# Mutating a minibinder against a mycobacterial EVE domain

The target is an EVE domain-containing protein from Mycobacteriaceae.

Target sequence: MLGAWVIKCNPRKSPLEPMRAAGEARSLWCVADNYRSRLIRPGQRVLFWVTSHPRRGIWGAGHVTGDVTFEGGRLHMPVRIPLLAEPLTAAELLSVSQLRAMEVFRSPQQANPSWVSAQELALLEPLLPPAAAEPTGYRSHRRHGPAVDDEIGTDYR

Starting binder: DELLREIDENMVDKELAARFKRAYQQGDLKALEELAEEHLAKASQYTLEEFGNADAVINKIFRAA

The predicted pose of the binder on its target:
């Protein structure tokens, strides 16, 4: 059973600092136009994965907040993903043998979204650090508009 | 016709393949979505190549449906 979607972020395409200041990942992410986009529904679990970084790994955990939308010739996945106080790093995840099979490790070239199974989520969720201390309402004025959105979800293609 | 043959050729899980074919022939989009979620959920049961082959034909099913 599907456990969660994974939204992957390359910091060179989508800078982390505005998200860290807001305490949450950007609320809208480009996703590939394939069958997976048809499976995205409000309420589903989402993990925020940072690539190309010394602390590469899971930086946030949240959920899908609405239906996929079409804008600027691309599909977008709406999310609310509070950041963790500390990342759960890829190195830490790889120390659990069952998590080595996660799609983010087996097929790093896969377009957004990637996914984890319910079994994988059950193993990794107890390892997640607590959410950052800042309130979720702090996701206010630093939430990004569409100017950078078109590159974020697909930079690892 | 051709898509039904591709499902058989590219999906090693024959029970899942038969259900995909039935849902596609019936035009049952909700059933197709549920079957695609099952495909993802079963990923650890397949090699990377087997999963990729099924993944590709499932994309074709959704484009044709």

Every structure and effect described here is computed rather than measured.

## Helix 4 and the loop before it

The first mutation is Asn59→Asp. The binder's Asn59 rests against the target's Tyr35 and hydrogen-bonds to its backbone. The variant is predicted to bind more avidly than the starting design, and it becomes the parent, the design on which further mutations are made. Asp59 keeps both contacts and adds one with the target's Asn34, while the binder's Ala43 gains a backbone hydrogen bond to the target's Arg106. A negative charge may suit this arginine-bearing stretch of the target, though Asp59 forms no salt bridge.

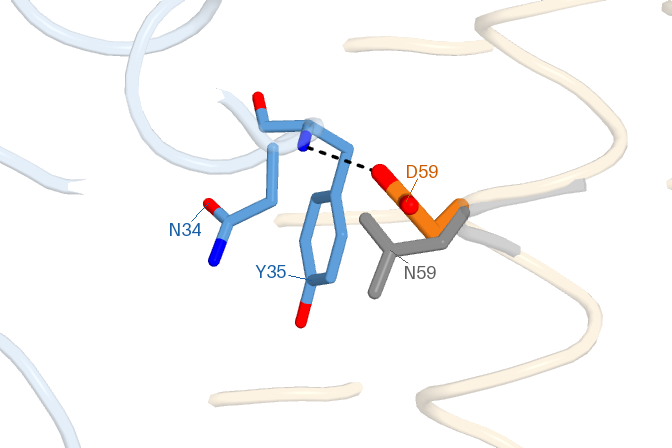
Asn59→Asp beside the target's Asn34 and Tyr35, with the old side chain gray, the new one orange and target residues blue. Throughout, dashed lines are the polar contacts of just the one model drawn; a bond that most other predictions lack is treated as absent in the text.

Asn53→Arg changes a helix 4 residue with no lasting hold on the target. The prediction matches the parent's, so the parent stays. Arginine finds no steady partner either, which probably explains the indifference.

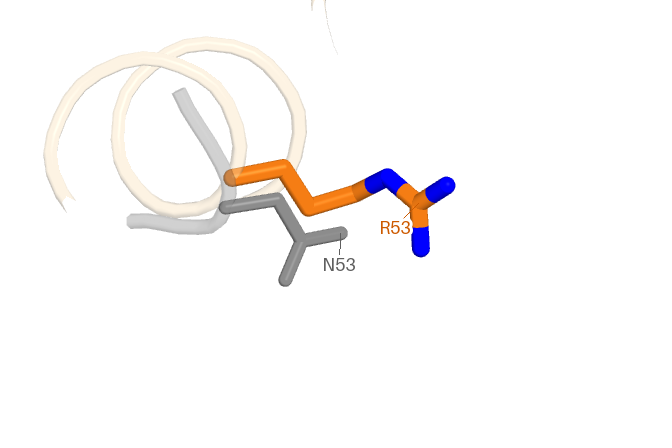
Asn53→Arg, with no target residue near enough to draw.

In the loop, Thr47→Tyr replaces a residue that only grazes the target's Arg106. With this mutation, engagement is predicted to be severely impaired. The variant has no reliable docked arrangement to inspect. The ring may be too bulky here, or the loop may need threonine to hold its shape.

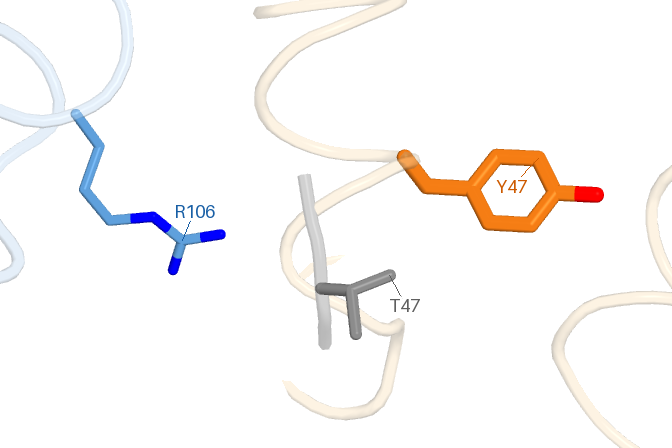
Thr47→Tyr overlaid on the parent's pose, near the target's Arg106.

Back on helix 4, Phe62→Val removes a ring that lies against the target's Tyr35 and Arg38. This variant is expected to bind less avidly than the parent. Valine still touches Tyr35, and its backbone hydrogen-bonds to Arg38, but the packing against that arginine is gone. It is probably too short to cover both residues.

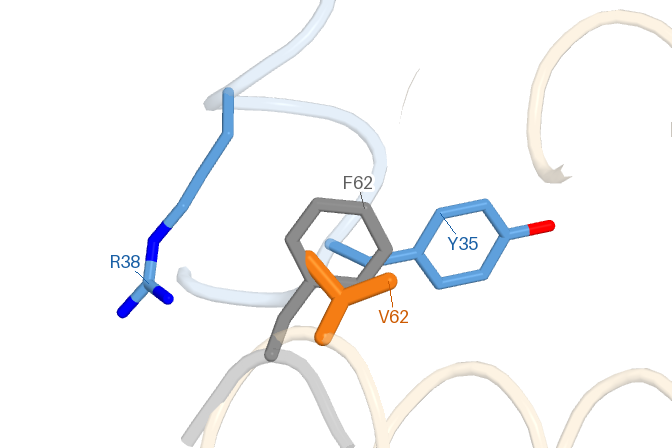
Phe62→Val with the target's Tyr35 and Arg38.

Phe62→Tyr adds a hydroxyl to the same ring. In the predictions, it falls far behind the parent. Tyr62 keeps both packing partners, touches the target's Asn34 and hydrogen-bonds to its Asp33. However, the binder's Asp59 loses its packing on Tyr35, and the bond from its Ala43 to the target's Arg106 disappears. Accommodating the hydroxyl may shift the binder enough to outweigh the new contacts.

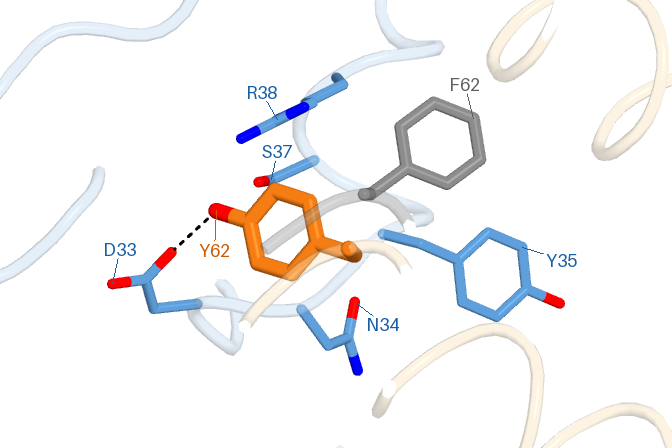
Phe62→Tyr among the target's Asp33, Asn34, Tyr35 and Arg38.

## The face of helix 3

Leu40→Glu puts a charge where the binder's leucine nestles against the target's Tyr35 and Trp115. If the binder takes it on, engagement is expected to be much weaker. No convincing complex emerges, plausibly because a carboxylate gives up its water here and gets mostly nonpolar neighbors in return.

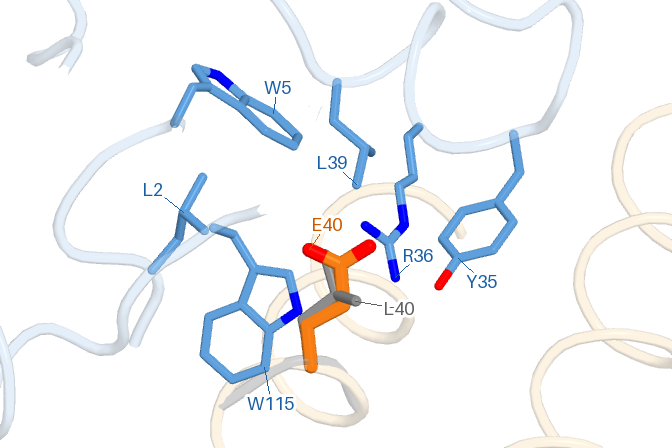
Leu40→Glu overlaid on the parent's pose, with target residues including Trp5, Tyr35 and Trp115.

Next door, Ala41→Tyr enlarges a residue that touches the target's Met1. The variant is predicted to bind far less avidly than the parent. Tyrosine keeps Met1 and reaches the target's Gln119, packing and hydrogen-bonding there, but the binder's distant Arg63 loses its bond to the backbone of the target's Asp33. The large ring may nudge the whole binder out of place.

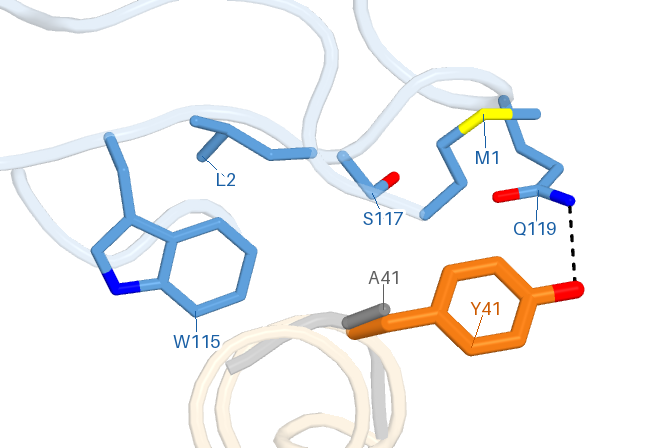
Ala41→Tyr with target residues including Met1, Ser117 and Gln119.

Ala41→Asn swaps that same methyl contact with Met1 for a small amide. It is predicted to outperform the parent and is carried forward alongside Asp59. Asn41 hydrogen-bonds to the target backbone at Met1 and Ala118 and leans on Ser117. The binder's Leu40 and Phe51 gain contacts with the target's Leu2 and Trp115, respectively, while its Glu37 lets go of Leu39 and its Ala43 of Arg106. The amide seems suited to bridging two pieces of backbone without tyrosine's bulk.

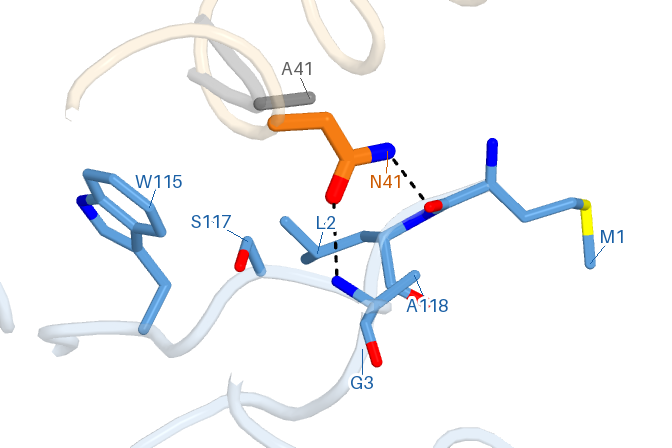
Ala41→Asn with target residues including Met1, Ser117 and Ala118.

Ala36→Val adds two methyl groups to a binder residue tucked against the target's Tyr35 and Leu39. Engagement is expected to suffer badly. Valine touches the same pair and the Ala43 bond returns, but three binder contacts vanish: Glu37's salt bridge to the target's Arg41, Leu40's packing on Trp5 and Asn41's on Ser117. Valine probably acts as a wedge under helix 3.

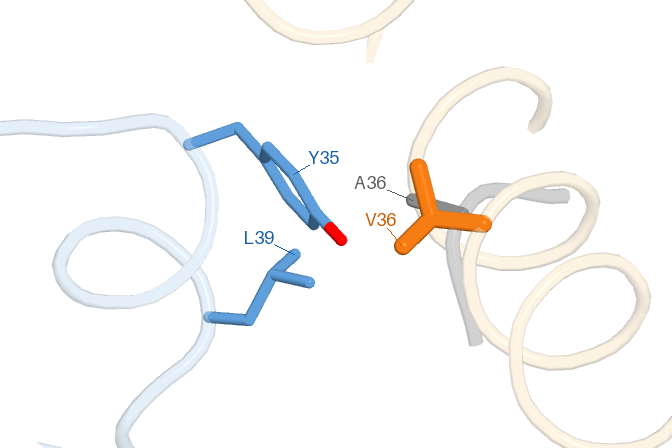
Ala36→Val against the target's Tyr35 and Leu39.

Ala36→Leu offers Tyr35 and Leu39 a longer side chain that is more at home in a helix than valine. This variant is predicted to bind much less avidly than the parent, and the model cannot place it with confidence. Together with valine, it suggests that space is the limit and little more than a methyl fits.

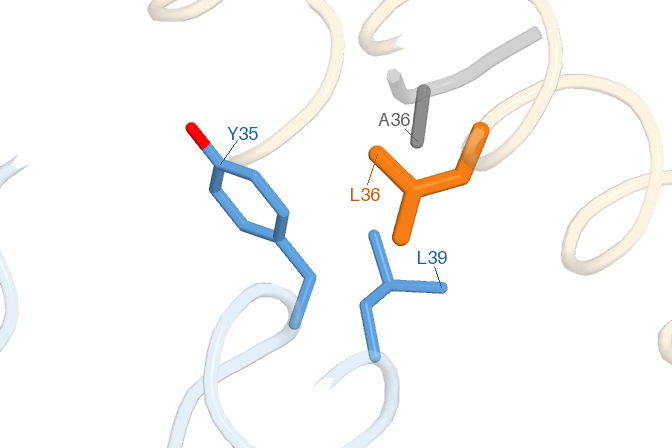
Ala36→Leu overlaid on the parent's pose, beside the target's Tyr35 and Leu39.

## Around the target's Tyr35

On helix 4, Ile58→Gln replaces another of the binder's hydrophobic contacts with Tyr35. Its predicted standing is far below the parent's. Glutamine still touches the ring, and the only contact lost is between the binder's Leu40 and the target's Trp5. That hardly explains so large a drop, though a flexible polar chain may support the ring less well than isoleucine.

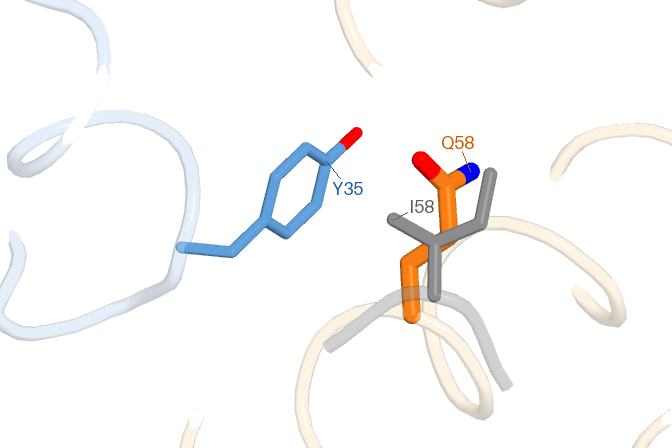
Ile58→Gln beside the target's Tyr35.

Phe62→Lys returns to the residue covering the target's Tyr35 and Arg38, whose backbone also bonds to Arg38 in this parent. With lysine there, modelled engagement is sharply impaired. No trustworthy pose is found. Losing the flat ring and putting a positive charge beside an arginine could both contribute.

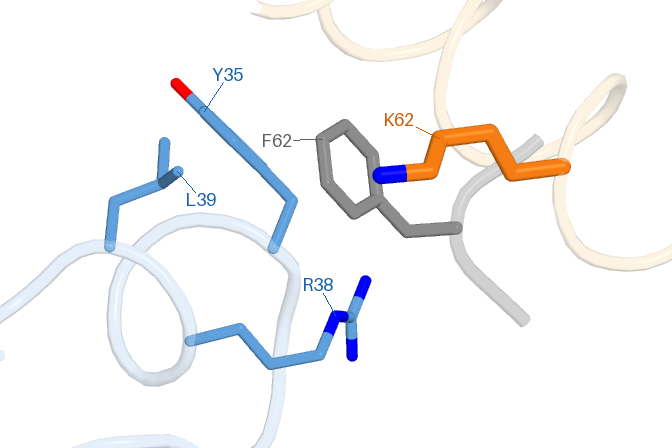
Phe62→Lys overlaid on the parent's pose, with the target's Tyr35, Arg38 and Leu39.

## The loop and the flanking helices

Tyr46→Phe removes a hydroxyl from a binder loop residue whose backbone hydrogen-bonds to the target's Arg106. The variant is predicted to bind about as well as the parent and is not kept. The bond survives, as it needs no hydroxyl. Nearby, the binder's Ala43 trades its packing on the target's Trp115 for a backbone bond to Arg106.

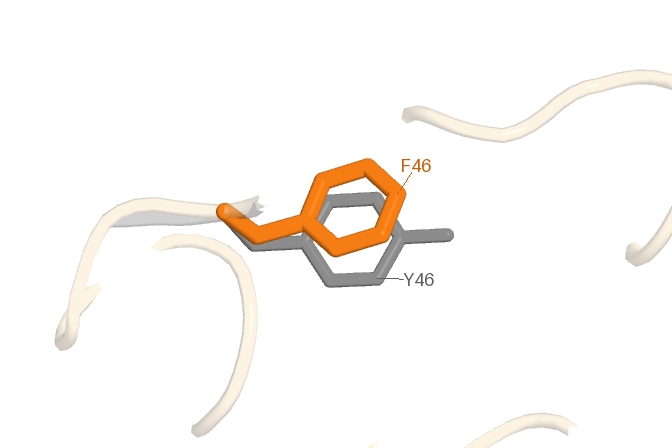
Tyr46→Phe, with no target residue close enough to show.

Asp59→Glu lengthens the binder side chain that touches the target's Asn34 and Tyr35 and bonds to the latter's backbone. It comes out level with the parent in the predictions, so aspartate stays. Glutamate keeps the hydrogen bond and the Asn34 contact, although packing on Tyr35 is lost, as is the binder's Ala43 contact with the target's Trp115. The carboxylate seems to matter more than the exact length.

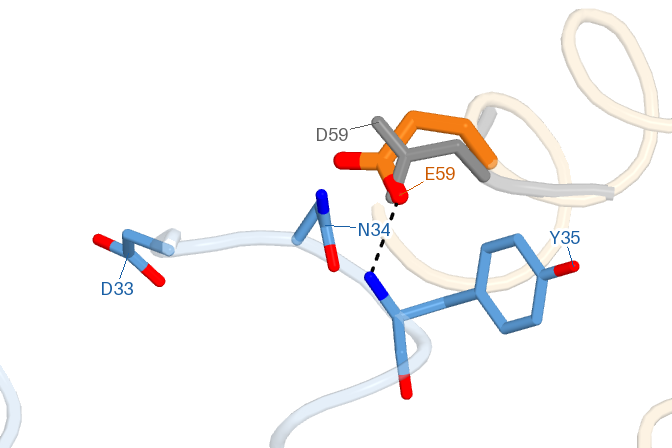
Asp59→Glu with the target's Asp33, Asn34 and Tyr35.

Leu40→Ile reshapes the binder residue now touching the target's Leu2, Trp5 and Trp115. If the binder adopts it, engagement is expected to be impaired. Isoleucine keeps Leu2 and Trp115 but misses Trp5, and the neighboring Asn41 slips off the target's Ser117. The milder penalty than for glutamate suggests that the site needs a hydrophobe and prefers leucine's branching.

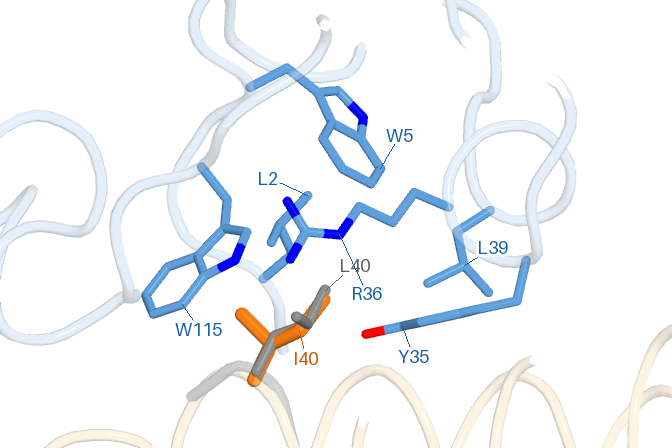
Leu40→Ile with target residues including Leu2, Trp5 and Trp115.

Ser44→Asp alters a helix 3 residue that just brushes the target's Ala101 and Arg106. The variant is expected to bind about as well as the parent, which is retained. Aspartate stays just as peripheral and forms no salt bridge with Arg106, so its charge apparently adds little. The binder's Ala43 again swaps the target's Trp115 for a backbone bond to Arg106.

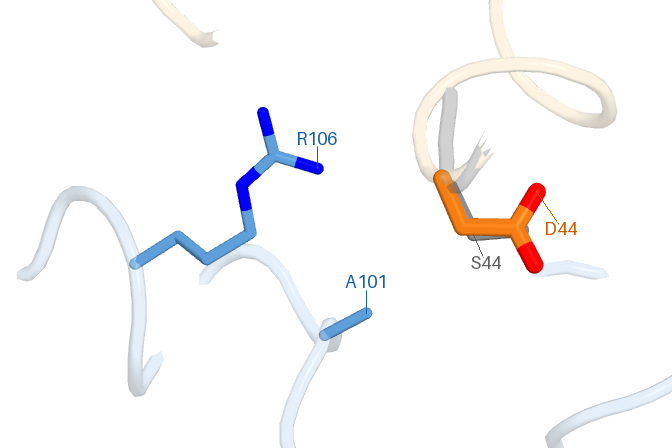
Ser44→Asp near the target's Ala101 and Arg106.

## What the target asks of a binder

The best design overall carries Ala41→Asn and Asn59→Asp. It is predicted to bind far better than the starting design, with a confidently modelled interface.

Final binder: DELLREIDENMVDKELAARFKRAYQQGDLKALEELAEEHLNKASQYTLEEFGNADAVIDKIFRAA

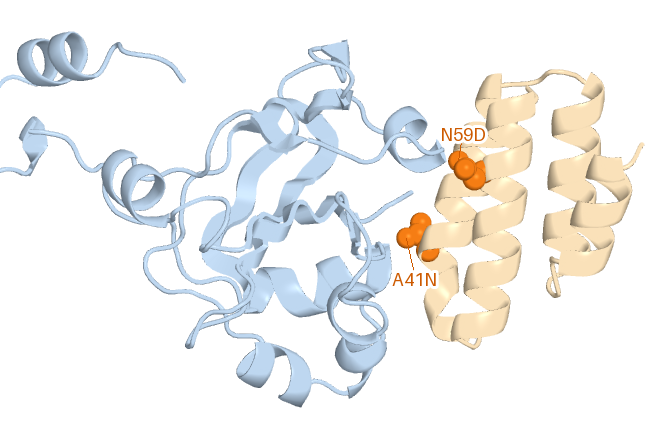
The final complex, with the target pale blue, the binder pale orange and the mutated side chains as orange spheres.

The predictions favor a closely fitted hydrophobic center. Around the target's Tyr35, the binder does best with a tiny Ala36, a nonpolar Ile58 and the plain ring of Phe62. Leu40 suits the patch formed by the target's Leu2, Trp5 and Trp115. The binder's Asp55 bonds to the target's Tyr35 and Arg36, its Glu37 pairs with Arg41 and its Phe51 lies on Trp115, though none of these three was varied.

Beside that center, the predictions favor polar groups that reach the target's backbone: a compact asparagine at binder position 41 and either acidic residue at 59. Positions 44, 46 and 53 tolerate the substitutions tried, without predicted gain.

The changes to avoid are added bulk at 36, tyrosine at 41 or 47, charge or altered branching at 40, a polar replacement at 58, and shrinking, hydroxylating or charging the residue at 62. As the tyrosines at 41 and 62 show, a new hydrogen bond is no guarantee of better predicted binding when contacts elsewhere give way.